A binder for this site had to satisfy several kinds of chemistry at once: a cluster of positive charges on a helix, backbone groups available for hydrogen bonding, and nonpolar patches that included a tryptophan with acidic residues nearby. The site belonged to a ribosomal protein eL8/eL30/eS12/Gadd45 domain-containing protein from Bacillota, and the starting design was a 94-residue minibinder. Every structure and binding effect described here was predicted by computation, not measured.

Target sequence: MPYARISQARKKTVGSRQTLKAVERGQAKVVFVAADAESWVTEPIVQAAKERGIPVEVVPSMKELGRACGIEVNCASAAVLED

Starting binder sequence: DDEEEFDAELDIIENYLMALAKKRDKKSIEKFKKIFKRESKKFESVSNDPALISLFRKYEKKFSKAKTVTELFKIFRELEKDGDKILEERRKLQ

The predicted pose of the binder on its target:
């Protein structure tokens, strides 16, 4: 389960609000959620992605996801919009 | 688009708050207050919506009084709820 896709994406969202809206707008190709994030943050995103047939990658760590997205802090969710 | 800028700012703030949940010390709480003030000023420089700008100023004051991570989370969720009401009103005018 490589982080390369999200780290090398030409367009991505970083954060739960932007990710959820990208999913709802049909712009997300794949969604990442961190297993150690608060469930109230990630559950709406997972549900929205499932309803729309968008793949969801569950990753173990907000810290690792944040680093893969190029931020210095934790990240609960992210999405690839363009590879 | 003021909605896109607002969402981006709240995601930055949320990401910092999630990092605090792991640490919970007083120094990290004070760092969050500085980060919120910086992001509020950044949003004010790019936004044309006085209600959203006023919302950030209101919450800067509320965050300044917080002393625990639990209070920070509660205040952040209130900010999200209030912001969503403003955004909903903007959609109705379109």

Target residues are always identified as such below, and all others belong to the binder. At the start, binder helix 1 presented E3 to target K21 and R25, D7 to target R17 and K21, and D11 to the backbone of target S16, R17 and Q18. Farther along, N15, Y16 and A19 lay against the target loop containing I71, V73 and N74. Helix 4 paired E80 and D84 with target R17 and rested F73 and R77 against target W40. This design was the first lead, and each mutant was built from the current lead and compared with it.

With D7A+A8D in place, the binder was predicted to fall far short of the starting design. D7 had lain against target R17 and K21 and formed salt bridges with both, whereas A7 made only a backbone hydrogen bond to target R17. A8 had grazed target Q18, and D8 found no steady partner. The binder also adopted a different pose. Neighbouring residues point about 100 degrees apart around a helix, which may explain why an acid one step along could not stand in for the original.

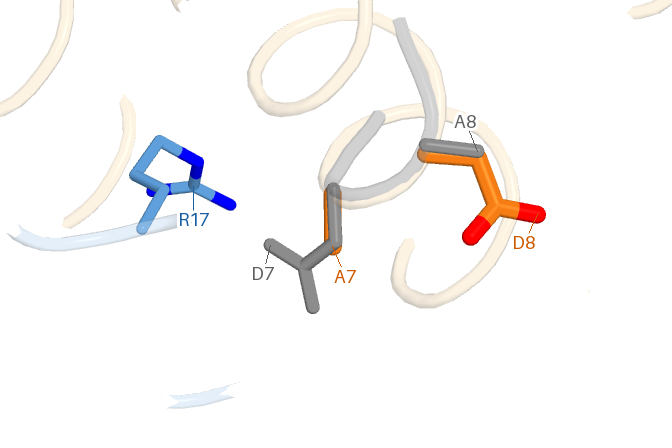
D7A+A8D near target R17, with the old binder laid onto the new pose and with old side chains in gray, new ones in orange and target residues in blue. Throughout, dashed lines are the polar contacts of just the one model drawn; the description keeps to bonds found in a majority of the models.

Under E3W+N15A, modelled binding to the target was worse. The salt bridges from E3 to target K21 and R25 disappeared, and the tryptophan made no lasting contact in return. Farther along helix 1, A15 touched target V73, where asparagine had touched target I71 and N74. Either the lost charge pairing or the smaller side chain at the loop could have been responsible.

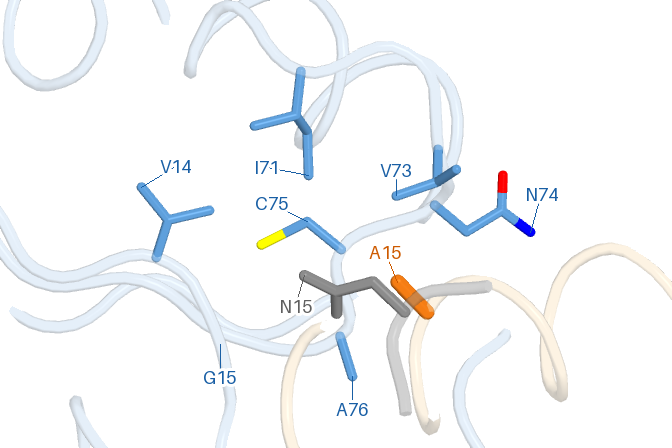
N15A beside target V14, G15, I71, V73, N74, C75 and A76.

The predicted consequence of Y16L+F73Q was greatly weakened binding. Y16 had rested on target V73, a contact that leucine did not maintain. On helix 4, Q73 still met target W40, but with a polar amide in place of an aromatic ring. Elsewhere, M18 gained contact with target A37 and A76, while D11 lost a hydrogen bond to target Q18. Losing aromatic surface was a plausible cause, although the cost could not be assigned to either replacement alone.

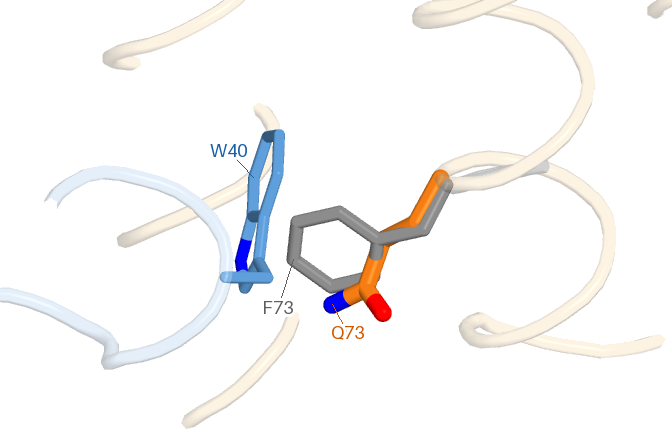
F73Q beside target W40, with the old binder laid onto the new pose.

F6M+D7Q appeared highly detrimental to predicted binding. In the current lead, F6 only brushed target R17, while D7 paired with target R17 and K21. The mutant could not be placed reliably on the target, so its contacts could not be interpreted. Glutamine carries no charge, which made the loss of the D7 salt bridges a reasonable suspect.

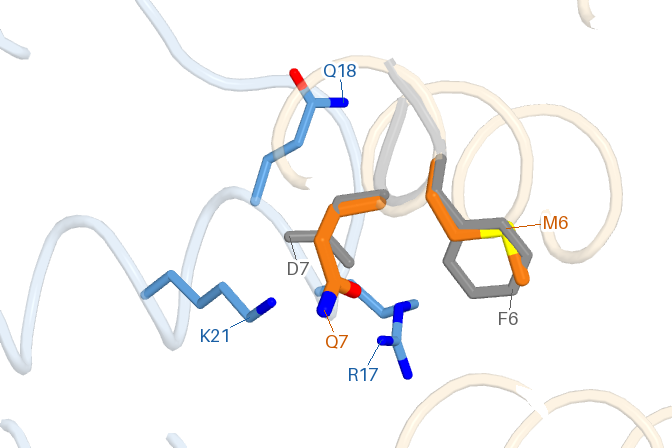
F6M+D7Q with target R17, Q18 and K21, the mutant laid onto the earlier design's pose.

With the current lead as the baseline, D84W sharply lowered computed affinity. D84 had reached from helix 4 to form a salt bridge with target R17. The tryptophan instead lay against target W40, and the binder sat in a different pose. A new aromatic contact was apparently poor compensation for a charge pair that may have helped to orient the binder.

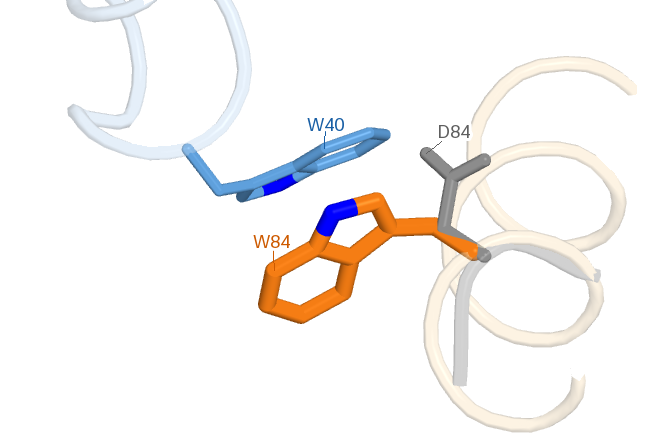
D84W beside target W40, with the old binder laid onto the new pose.

D7N+D84G, when placed in the current lead, shifted predicted binding very unfavorably. N7 hydrogen-bonded to target R17, but the salt bridges to target R17 and K21 were gone. G84 had no steady contact, and the pose changed. Asparagine is close to aspartate in size and shape, so the result suggested a need for charge at position 7. However, the glycine also removed an acid and could have destabilized helix 4.

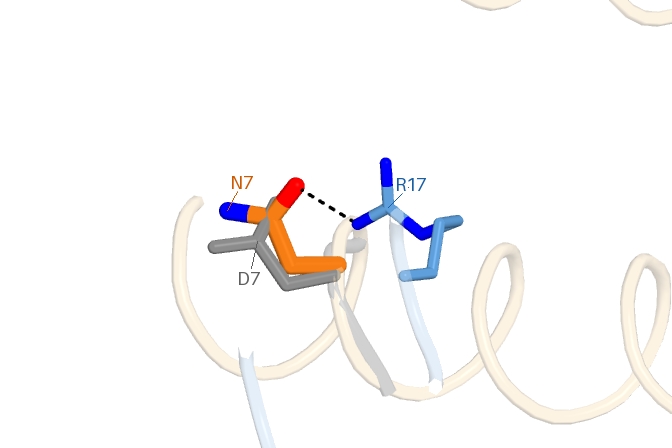
D7N beside target R17, with the old binder laid onto the new pose.

With N15Q+R77K in place, the binder was predicted to outperform the current lead by a wide margin. Q15 lay against target V73 and N74, where N15 had met target I71 and N74. K77 rested on target W40 as arginine had, and D11 gained contact with target S16. The extra methylene of glutamine may have improved the fit against the loop, but the lysine could also have contributed. Both replacements were carried forward in the new lead.

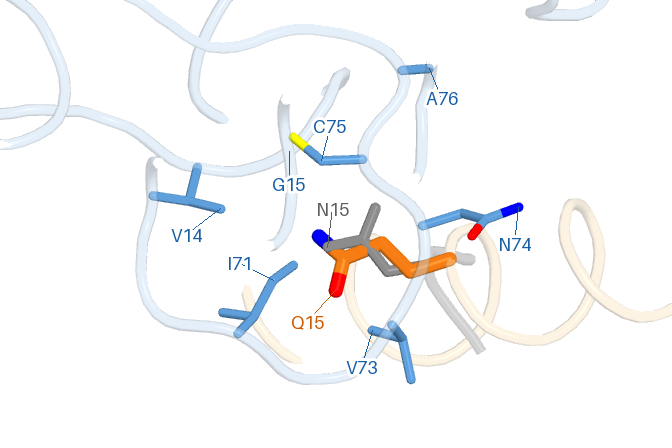
N15Q beside target V14, G15, I71, V73, N74, C75 and A76.

Under F73K, computed binding was far worse. In the current lead, F73 touched target E38 and W40, while lysine kept only the tryptophan contact. The nearby glutamate might have seemed a natural partner for a positive charge, yet no salt bridge formed. Together with the earlier mutant containing F73Q, this suggested that the position needed a broad nonpolar face more than a flexible chain with a polar tip.

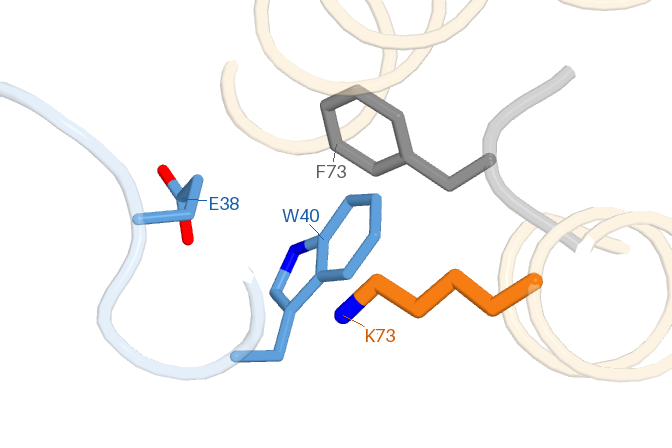
F73K beside target E38 and W40.

The consequence of A19S was stronger predicted binding. A19, on helix 1, touched target N74 in the current lead. Serine kept that contact, reached target V73 and hydrogen-bonded to the backbone of target N74. Further hydrogen bonds appeared from Q15 to the backbone of target V14 and from the M18 backbone to target N74. A hydroxyl adds little bulk, so it probably satisfied a backbone group while letting its neighbours settle against the loop. A19S joined N15Q and R77K in the current lead.

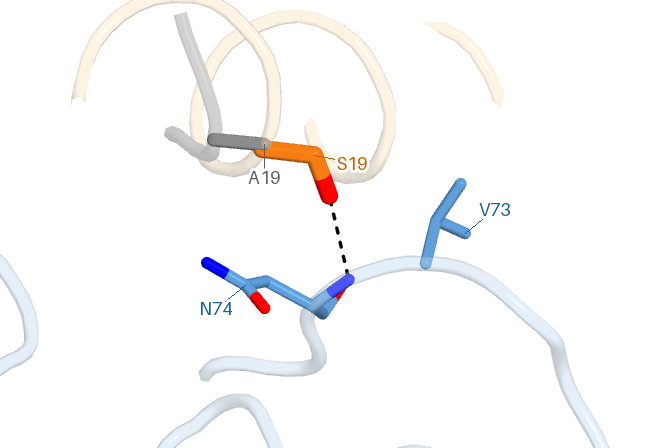
A19S beside target V73 and N74.

E4D+A8Q appeared largely inconsequential for modelled binding. E4 had lacked a steady partner, whereas D4 formed a salt bridge with target R25. Q8 made fuller contact with target Q18 than alanine had. However, E3 lost its own salt bridge to target R25, so the arginine had in effect changed partners, which may explain the lack of a net gain. Neither replacement was kept.

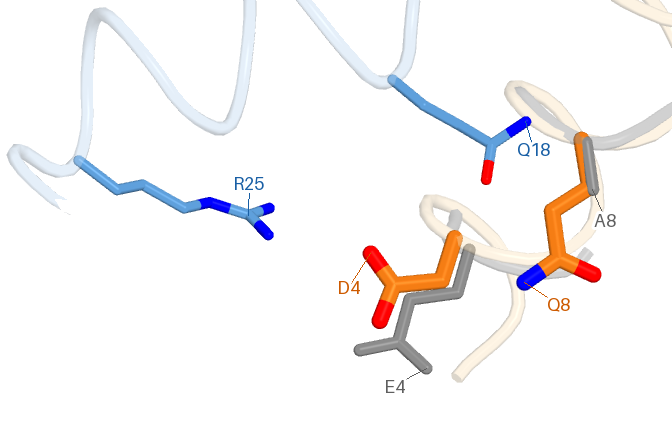
E4D+A8Q beside target Q18 and R25.

With the current lead as the baseline, F76Y kept predicted affinity about level. Both rings lay against target W40 from helix 4, and the added hydroxyl made no hydrogen bond to the target. The shared aromatic ring seemed sufficient for this contact, and the lead retained F76.

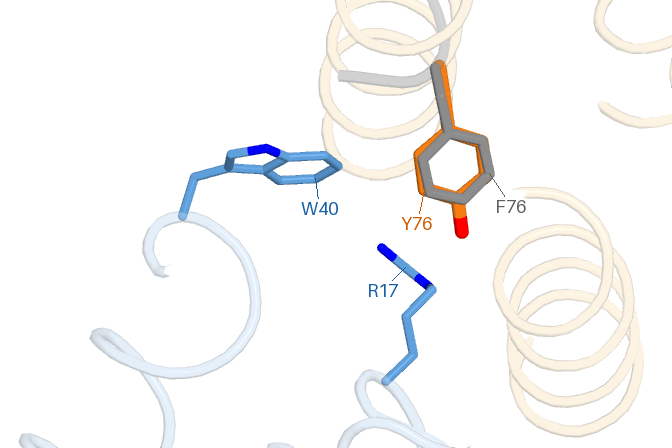
F76Y beside target R17 and W40.

E14Q+M18D, when placed in the current lead, caused a large unfavorable shift in computed binding. E14 had hydrogen-bonded to target S16, whereas Q14 merely grazed target W40. M18 had spanned target E38, W40 and M62, and of these the shorter aspartate reached only the methionine, although its backbone still bonded to target N74. Packing was also lost between D11 and target S16, S19 and target N74, and F73 and target E38. These changes in the middle of helix 1 seemed to loosen the wider interface.

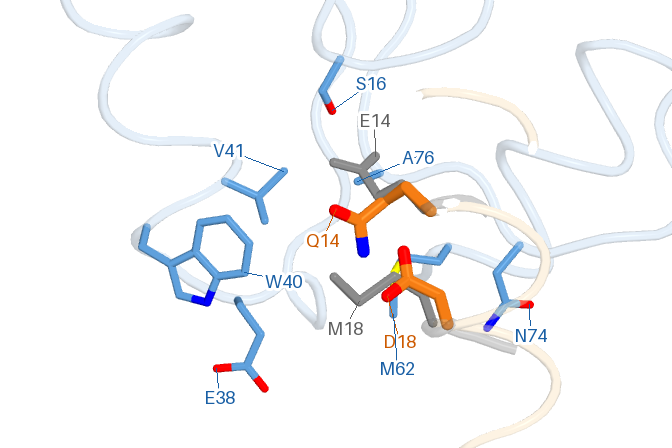
E14Q+M18D beside target S16, E38, W40, V41, M62, N74 and A76.

With E80S in place, the binder roughly matched the current lead in predicted binding. The salt bridge from position 80 to target R17 gave way to a glancing contact. Meanwhile, F6 came to rest against that arginine, and M18 lost contact with target W40. The remaining acids, D7 and D84, may have been enough to balance the arginine's charge. Salt bridges to the same residue were evidently not all of equal value. The lead kept E80.

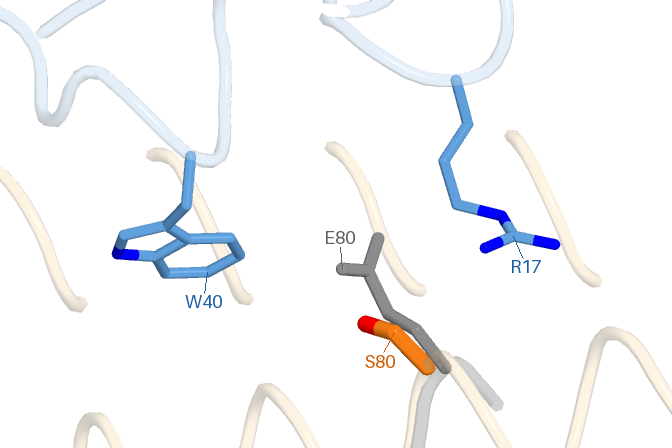
E80S beside target R17 and W40.

Under E14Q alone, binding was predicted to be worse. This time glutamine preserved the hydrogen bond to target S16 and also touched target V41, so its own contacts did not explain the decline. The losses lay elsewhere, between D11 and target S16, M18 and target W40, and F73 and target E38. The glutamate may have helped through longer-range attraction to the target's basic patch or through the seating of the helix.

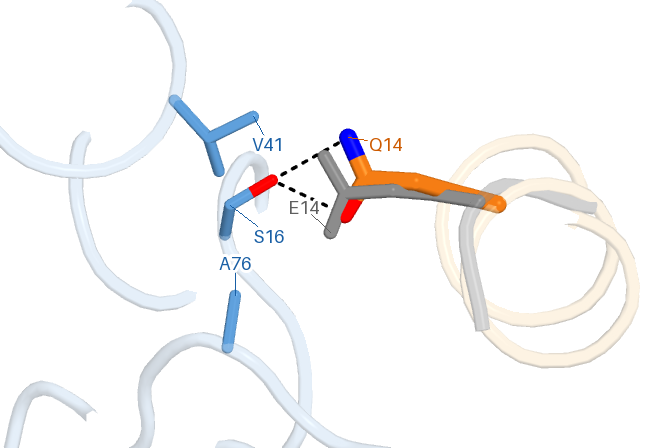
E14Q beside target S16, V41 and A76.

The computed consequence of Q15T was much weaker binding. Q15 had hydrogen-bonded to the backbone of target V14 and lain along target I71, V73 and N74, while threonine touched only target V73. E14 gained a hydrogen bond to the backbone of target S16, but D11 lost its packing against that residue and F76 lost contact with target W40. A short, branched side chain probably could not both cover the loop and reach the backbone beyond it.

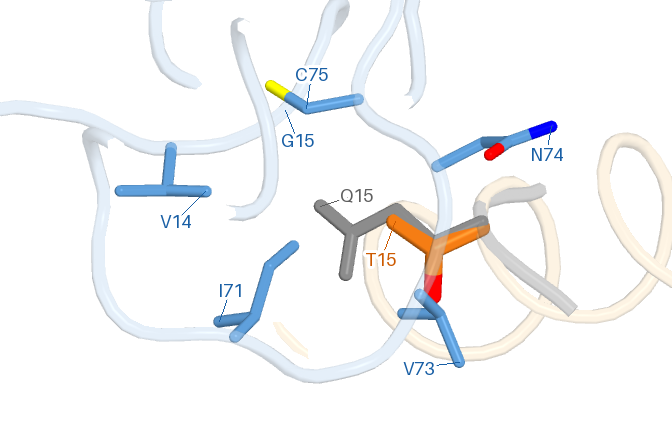
Q15T beside target V14, G15, I71, V73, N74 and C75.

M18D on its own appeared detrimental to predicted binding. Aspartate retained contact with target M62 and the backbone hydrogen bond to target N74, but gave up target E38 and W40. F76 also lost its contact with target W40. Reduced nonpolar surface and a negative charge near target E38 were both plausible causes. Neither M18D nor E14Q alone was as damaging as the pair, suggesting that each had contributed to the earlier result.

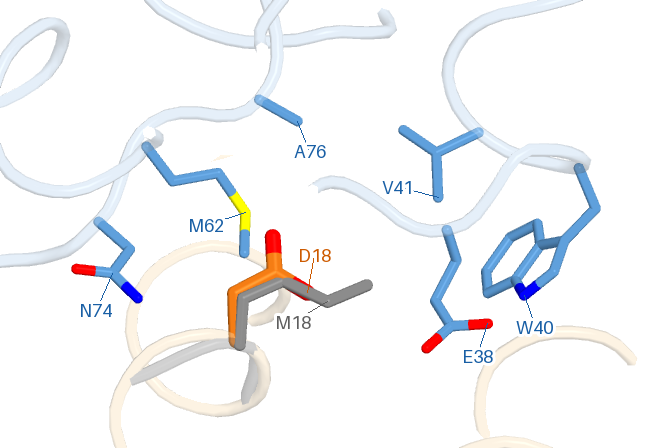
M18D beside target E38, W40, V41, M62, N74 and A76.

With the current lead as the baseline, D7W greatly lowered expected affinity. Tryptophan still lay against target R17 and K21 but could not form salt bridges with them. The bridges from E3 to target R25 and from D84 to target R17 also vanished, as did the contact of L10 with target R17. E14 gained a salt bridge to target R17 and contact with target V41, and F76 met target R17, but these did not make up the loss. This single replacement supported what the paired ones had suggested, that position 7 needed a compact acid.

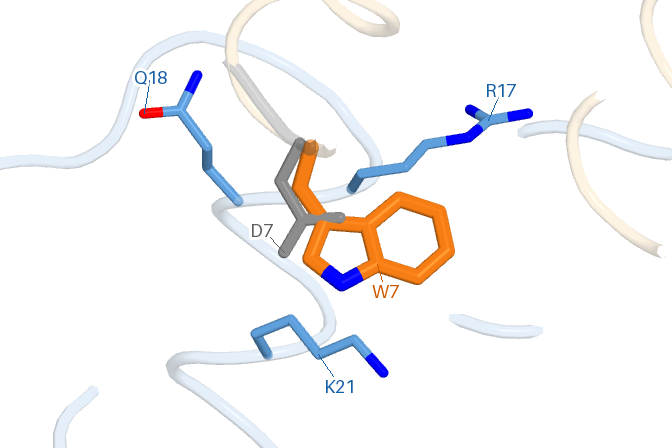
D7W beside target R17, Q18 and K21.

The best design overall was N15Q+A19S+R77K. It was predicted to bind far better than the starting design, and its interface was modelled with confidence.

Final binder sequence: DDEEEFDAELDIIEQYLMSLAKKRDKKSIEKFKKIFKRESKKFESVSNDPALISLFRKYEKKFSKAKTVTELFKIFKELEKDGDKILEERRKLQ

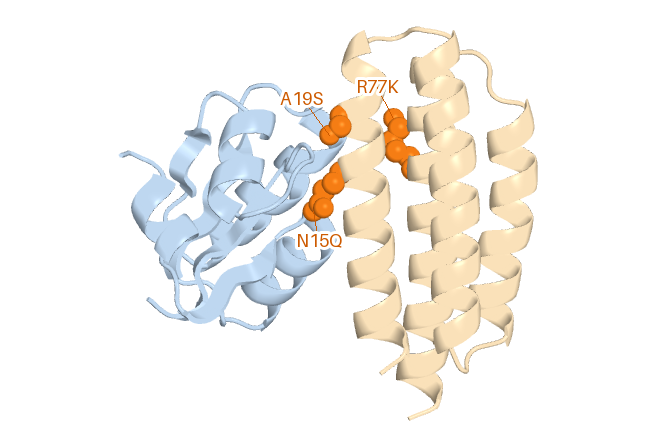
The final complex, with the target in pale blue, the binder in pale orange and the side chains of N15Q, A19S and R77K as orange spheres.

Taken together, the predictions favored a binder that met target R17 and K21 with well-placed acids. Every mutant that removed D7 or D84 fared far worse, whereas E80 could be exchanged for serine with little effect. Glutamate was also preferred to glutamine at position 14. D11 held the backbone of target S16, R17 and Q18 in both the starting and final designs, although it was never replaced to test its importance.

At the target loop around V73 and N74, the predictions favored polar side chains of suitable reach, with glutamine at 15 and serine at 19 each bonding to the target backbone and Y16 packed alongside. Around target W40 and E38, they favored methionine at 18 and phenylalanine at 73, and accepted either phenylalanine or tyrosine at 76. K77 belonged to the best design, but its own contribution was never isolated. The changes to avoid were neutral or bulky substitutes for the key aspartates, a short side chain at 15, and charged residues in place of the nonpolar packing at 18 and 73.